A protein surface that mixes exposed hydrocarbon with charged side chains poses a double problem: a partner must cover the first while compensating the second for any water it displaces. The strands and loops of this site, on a chemotaxis protein from Spirochaetota, presented such a mixture.

The target sequence, possibly a single domain, was: MQIKADFINPFLEAATIVFRDVLQQDLIRGKIGIKDSPAPSHEIAIVIGVVGSFSGEVVYSMNYDAAYKISRKLVPGLSDDDVKNEYKDILGEIANMTTGNAMNIFTSAGQSVEITTPNIQETQNTSVRFNKKPTLSINLYSKFGRIEVNVAIA

The starting binder, 70 residues long, was: MDKEIKELIKIFKKMNRKELEKQYEIYSKKLEKYYDLYIKASKKDKKEVEKIIVFLNEVLFYLKQIIKKQ

Predicted complex (target, then binder):
Amino acid sequence: MQIKADFINPFLEAATIVFRDVLQQDLIRGKIGIKDSPAPSHEIAIVIGVVGSFSGEVVYSMNYDAAYKISRKLVPGLSDDDVKNEYKDILGEIANMTTGNAMNIFTSAGQSVEITTPNIQETQNTSVRFNKKPTLSINLYSKFGRIEVNVAIA
Amino acid sequence: MDKEIKELIKIFKKMNRKELEKQYEIYSKKLEKYYDLYIKASKKDKKEVEKIIVFLNEVLFYLKQIIKKQ
């Protein structure tokens, strides 16, 4: 099975749009690498499924530090206790916007796909398993920190 | 991994939590400074500033990882 950049680019572009428009942050793209699984490398994962013309999984992963900084940017004034309790809901809003932007990009490219509701999880507290699949991986960089993006085609 | 990052990690691993948190503050301020420069930079200069931002992000990431294990 061949990994196609067509799958990763909409999700990279969507994240770029959301960070620019909502978080006032220009994302810097790292180098594309290959992994044997979409499994998240860091403490927090946002898991998105894609079904249709292409099938696969997209996993965004970051540490708590990055998640809290993003959350505080979107909801200024959060206390340390509040951000720990609310970051998942806040990241959910970012993830939903990213999903919507990715869907628009796929549609504009003439591709018929369905994208699932993002599932946000703490990797240390979950038993969710990721099957081995050829995976494209790239880091995105911002003032908030590093975000891993893993895209696996089923 | 970048050779310079590997050397910094060796140094960081010998530090206590207070020293590590001070390093995190220093590198965080550098990241803010270089992102301000990035916004102002010409298209030509942005590429050099991007390399520095990536480096600072990587340092901060590994610093947090080391602090967590303290």

All structures and binding outcomes were computed from modelled interfaces, and none was measured.

Helices 2 and 3 of the binder lay across the site, meeting the target's Ile28 and Tyr141 along with charged residues such as Lys143 and Arg146. In each round, a script made replacements in the template, the best design so far, and the variant was compared with it.

In the first round, the predicted affinity for Asn57Leu with Phe61Leu was severely compromised. On helix 3, Asn57 had hydrogen-bonded to the backbone of target Ser142, while Phe61 lay against target His42, Asn63 and Arg146. Leucine offers neither an amide nor a flat ring, and either loss may explain why no reliable pose emerged.

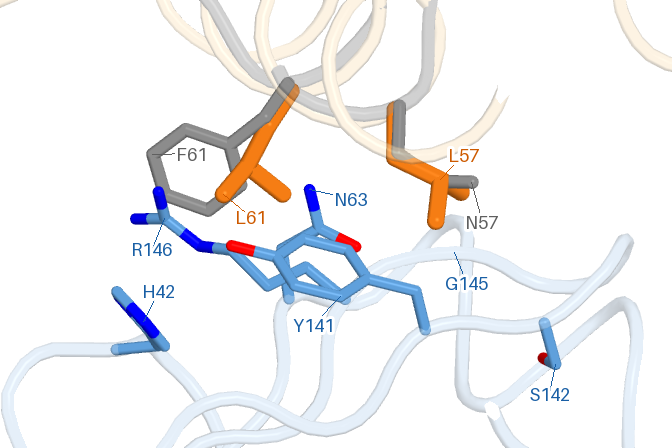
Asn57Leu and Phe61Leu are laid onto the earlier pose, with old side chains gray, new ones orange, and target residues, including His42, Ser142 and Arg146, blue. Each close-up shows one of several predicted models, with close polar atoms joined by dashes; only those that persist from model to model count as bonds in the text.

As a result of Glu58Ala, predicted affinity fell sharply. This helix 3 glutamate had formed a hydrogen bond with target Tyr141 and a salt bridge with target Arg146. A methyl group can supply neither, and the variant could not be placed with confidence, suggesting that the carboxylate served as an anchor.

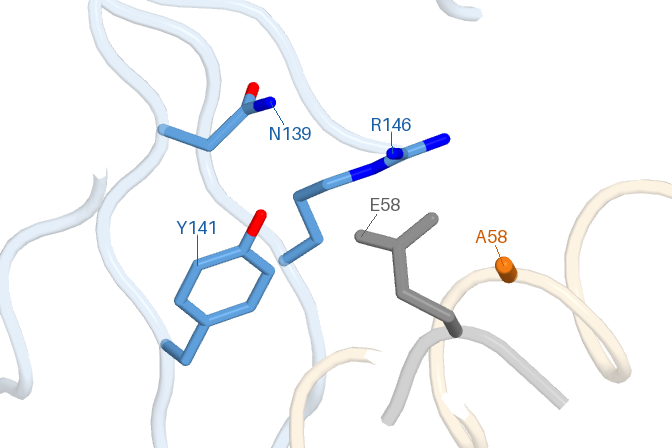
Glu58Ala is shown with target Asn139, Tyr141 and Arg146.

The computed effect of Tyr24Thr with Glu32Asn was negative. On helix 2, Tyr24 had hydrogen-bonded to target Asp65 and Lys69, and Glu32 had paired with target Lys143. The pose became uncertain, perhaps through lost reach at one position or lost charge at the other.

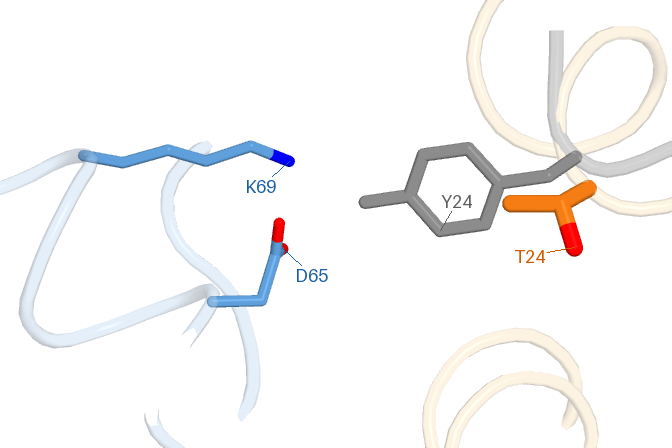
Tyr24Thr is shown with target Asp65 and Lys69.

Against the template, Val54Ile with Lys64Glu was predicted to bind better, and both helix 3 replacements were kept. Valine had touched only target Tyr141; isoleucine, one carbon larger, also reached target Ile28, plausibly filling the space between them. Position 64 traded a salt bridge with target Asp65 for hydrogen bonds to target His42 and Asn63, despite the nearby like charge of target Glu43. The two contributions could not be separated.

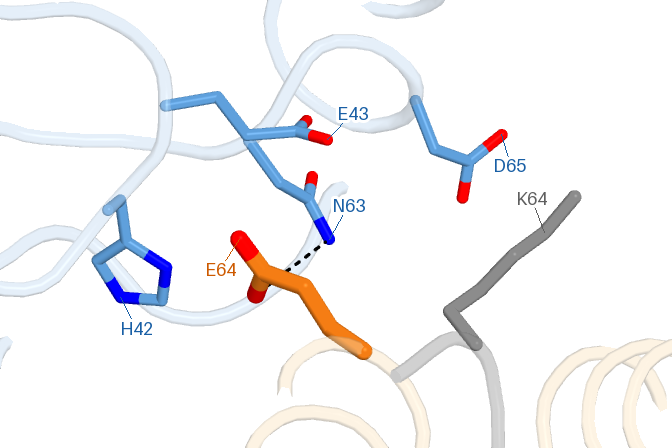
Lys64Glu is shown with target His42, Glu43, Asn63 and Asp65.

Modelled affinity for Glu50Leu with Phe61Gln was badly compromised. On helix 3, Glu50 had rested on target Ile28, and Phe61 on target Ser41, His42 and Arg146. No convincing pose remained. An aromatic ring suits the flat faces of histidine and arginine, so its removal was a plausible cause, though Glu50 had changed too.

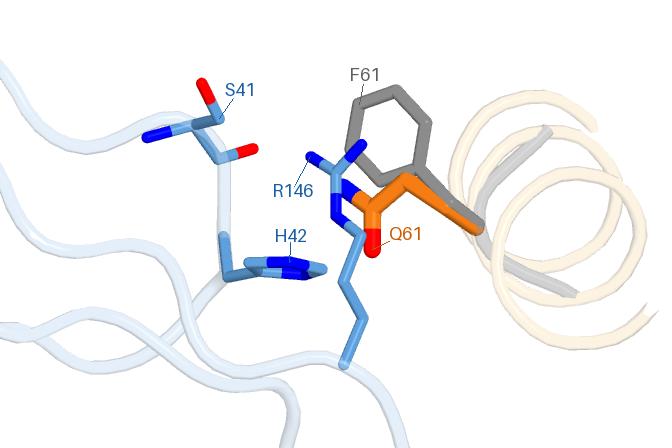
Phe61Gln is laid onto the earlier pose beside target Ser41, His42 and Arg146.

With Leu31Met and Tyr38Arg, predicted affinity increased, and this helix 2 pair entered the template. Methionine lay against target Lys143, as leucine had. Arginine preserved tyrosine's contact with target Ile28 and added a salt bridge to target Asp26. Its hydrocarbon stem and charged tip appeared well matched to that loop, although its contribution was never isolated.

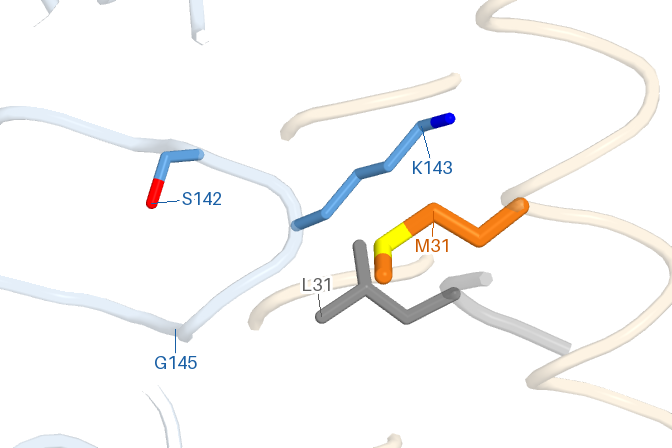
Leu31Met is shown with target Ser142, Lys143 and Gly145.

The predicted effect of Lys40Ile with Ile52Lys was negative. Neither position, on helices 2 and 3 respectively, touched the target consistently before or after, so the contacts did not explain the loss.

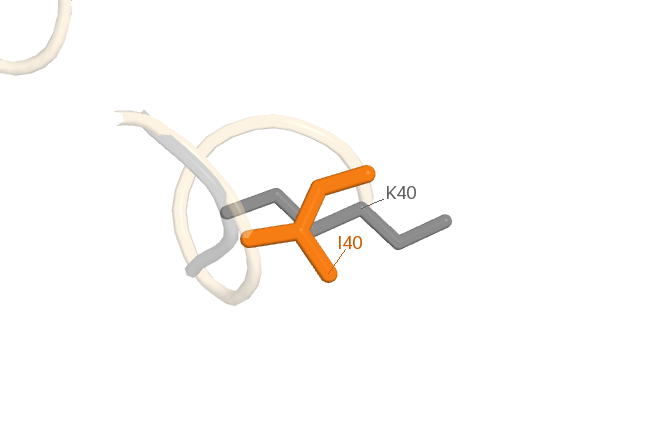
Lys40Ile is shown with no target residue near enough to draw.

Compared with the template, Ile54Lys with Gln65His was computed to be far worse. On helix 3, Ile54 had spanned target Ile28 and Tyr141, and Gln65 had hydrogen-bonded to target Asn63. The variant had no dependable pose. Burying a charge in a nonpolar patch was probably costly, but the histidine may also have mattered.

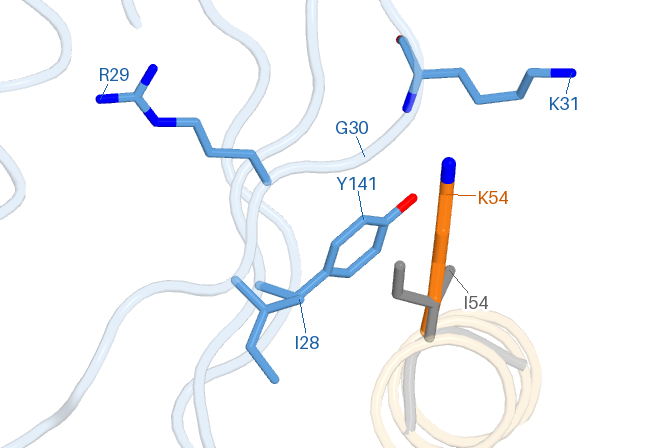
Ile54Lys is laid onto the earlier pose near target Ile28, Arg29 and Tyr141.

Predicted affinity for Tyr24Phe with Ile54Met was greatly reduced. Without its hydroxyl, binder residue 24 lost its hydrogen bond to target Lys69 and had no lasting contact. Methionine still touched target Ile28 and Tyr141, though a flexible chain may have fitted less well than branched isoleucine. The contacts alone hardly accounted for so large a loss.

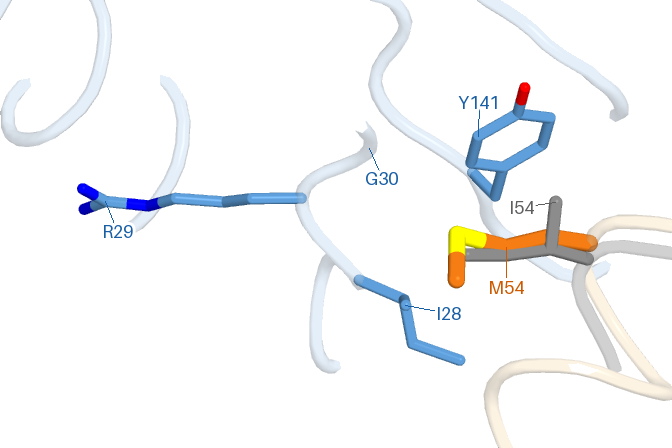
Ile54Met is shown with target Ile28, Arg29, Gly30 and Tyr141.

As a result of Glu58Ile and Glu64Asn, computed affinity dropped steeply. Glu58 had held target Tyr141 and Arg146, while Glu64, in this template, sat near target Asp65 and paired with target Lys69. Without the two carboxylates, the binder's placement was unresolved. Given the earlier alanine result, losing Glu58 could have sufficed.

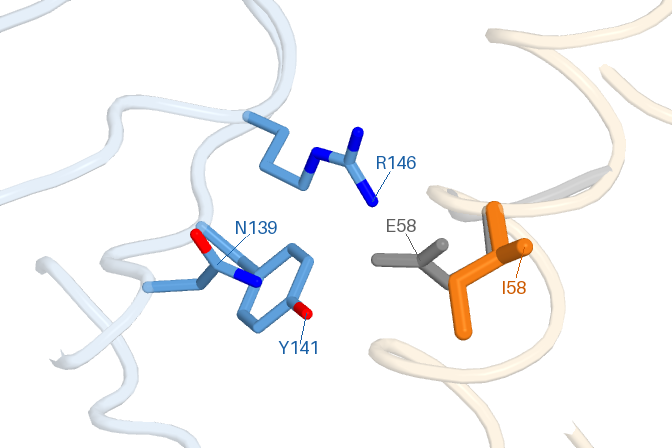
Glu58Ile is laid onto the earlier pose beside target Asn139, Tyr141 and Arg146.

The modelled effect of Phe61Gln with Glu64Leu was strongly negative. The binder adopted a different pose, in which position 61 left target His42, Asn63 and Arg146 to hydrogen-bond with the backbone of target Asp26. Position 64 lost its salt bridge and merely grazed target Asp26, Leu27 and Ile28. One or both old side chains had apparently helped to locate helix 3.

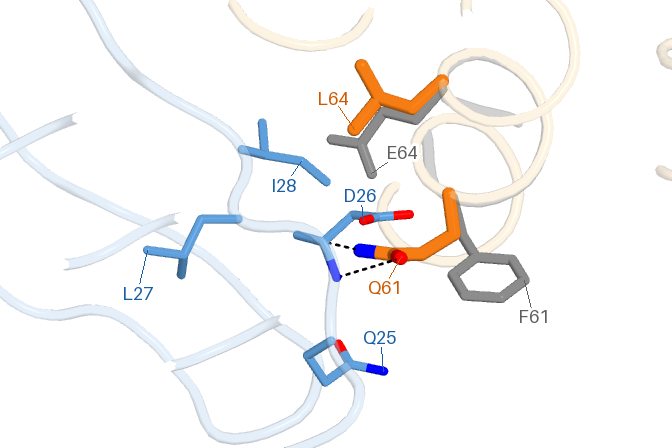
Phe61Gln and Glu64Leu are shown near target Gln25 through Ile28, with the old binder laid onto the new pose.

Relative to the template, Tyr35Gln with Asn57Gln was predicted to be much worse. Tyr35, on helix 2, had covered target Ile28, Ser142 and Lys143, and Asn57 had hydrogen-bonded to the target backbone at Ser142 and Arg146. No trustworthy pose was found. Glutamine removed a broad ring at one position and may have pushed the amide too far at the other.

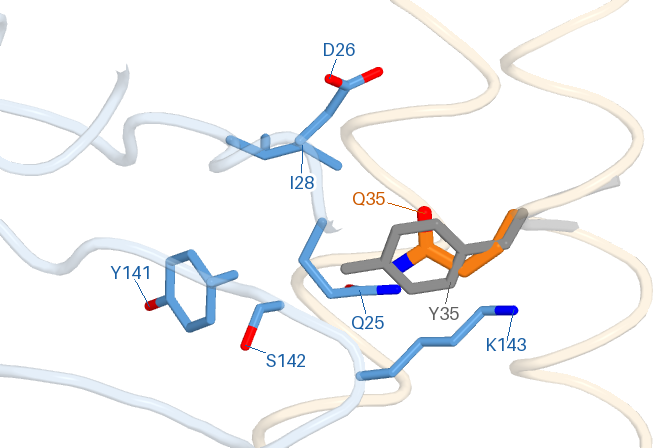
Tyr35Gln is laid onto the earlier pose near target Ile28, Ser142 and Lys143.

Expected affinity for Tyr35Leu with Tyr62Asp was severely compromised. Tyr35 had lain across the target's Ile28 loop and neighbouring strand, whereas Tyr62, on helix 3, had only brushed target Arg146. The pose was again uncertain. Leucine may have been a poor substitute for the ring, although the new charge could also have contributed.

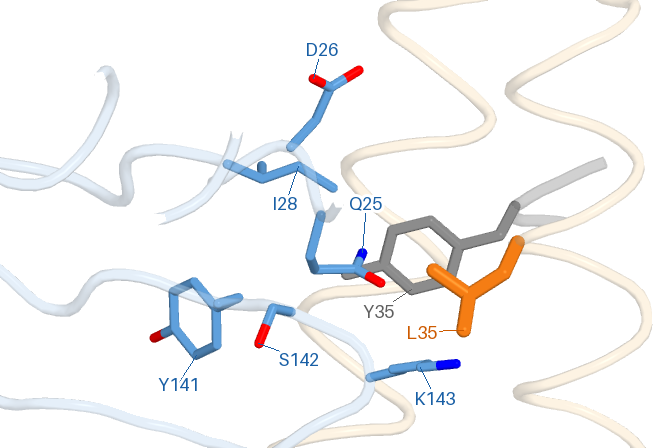
Tyr35Leu is shown with target residues including Ile28, Ser142 and Lys143.

After Glu32Asp, predicted affinity held about level, and the template was unchanged. The shorter acid gave up glutamate's packing against target Lys143 but retained the salt bridge, suggesting that charge mattered more here than length.

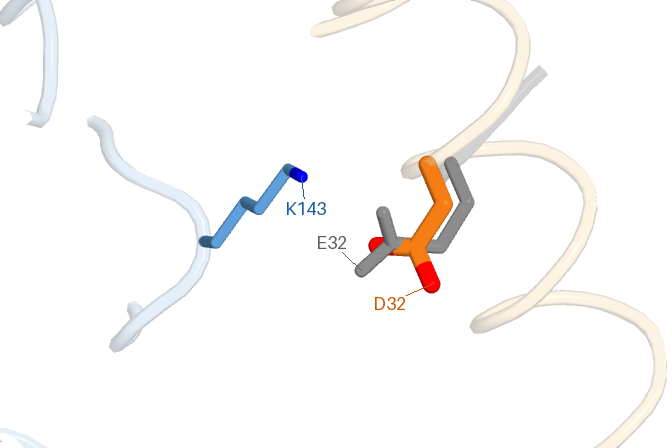
Glu32Asp is shown with target Lys143.

The computed effect of Ile39Glu was strongly negative. This helix 2 residue had made no persistent contact with the target, yet the variant lacked a reliable pose. The interface offered no explanation; a charge here might have disturbed the binder's own packing.

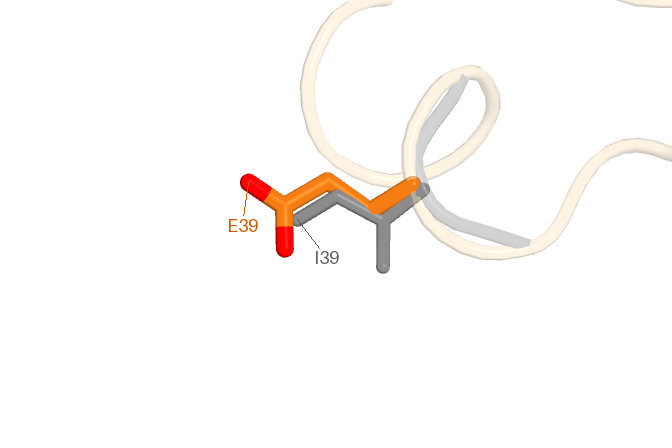
Ile39Glu is laid onto the earlier pose, with no target residue close enough to draw.

Against the template, Glu32Leu with Glu50Leu was predicted to bind far worse. The leucines still touched target Lys143 and Ile28 respectively, but the salt bridge to that lysine disappeared, as did the bond from binder Asn57 to target Ser142. Nonpolar contact apparently could not substitute for one or both acids.

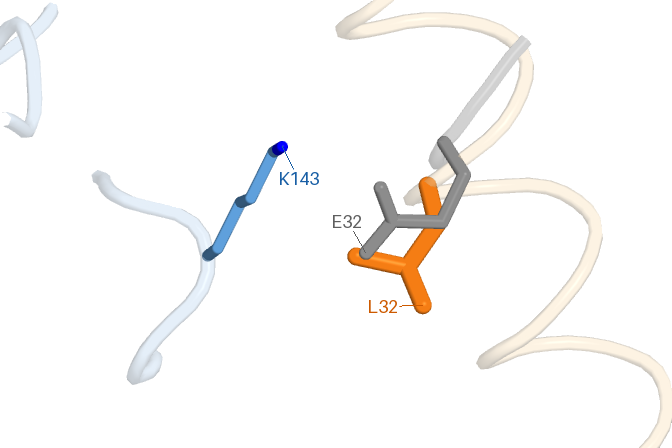
Glu32Leu is shown with target Lys143.

Predicted affinity for Met31Thr was improved, and the replacement was kept. Methionine had leaned on target Lys143, whereas threonine made no sustained contact. On the same helix, binder Asp36 gained a salt bridge to that lysine, and binder Tyr35 gained a hydrogen bond to the backbone of target Ser142 while leaving target Ile28. Binder Tyr24 and Asn57 lost their bonds to target Lys69 and Ser142 respectively. The smaller side chain may have let helix 2 settle more favorably.

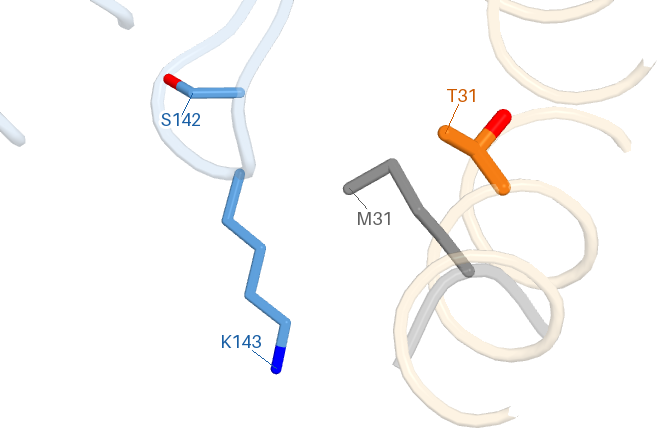
Met31Thr is shown with target Ser142 and Lys143.

The best design carried Leu31Thr, Tyr38Arg, Val54Ile and Lys64Glu. Its interface was modelled with confidence, and it was predicted to bind far better than the start.

Its sequence was: MDKEIKELIKIFKKMNRKELEKQYEIYSKKTEKYYDLRIKASKKDKKEVEKIIIFLNEVLFYLEQIIKKQ

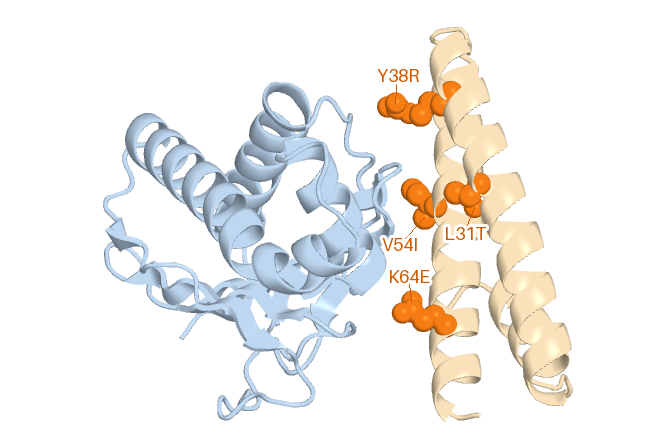
The whole complex is shown with the target pale blue, the binder pale orange, and side chains that differ from the start as orange spheres.

The predictions favored a nonpolar centre held in place by polar partners. On binder helix 3, this meant branched Ile54 across target Ile28 and Tyr141, flanked by binder Glu50, Ile53 and the short amide of Asn57. It also meant a carboxylate at 58 for target Asn139, Tyr141 and Arg146, and an aromatic ring at 61 against target His42 and Arg146. Farther along, binder Glu64 hydrogen-bonded to target Asn63, and binder Lys68, never varied, paired with target Glu43. On helix 2, the models favored tyrosine at 35 against target Ser142, arginine at 38 beside target Asp26, acids near target Lys143, and the smaller threonine over methionine at 31.

They disfavored removing the acid at binder position 58 or adding one at 39, even though the latter lay outside the contact surface. Less certainly, because the evidence came from paired replacements, they disfavored lysine or methionine at 54, leucine or glutamine at 57, loss of the rings at 35 and 61, and neutral side chains at 32 and 50.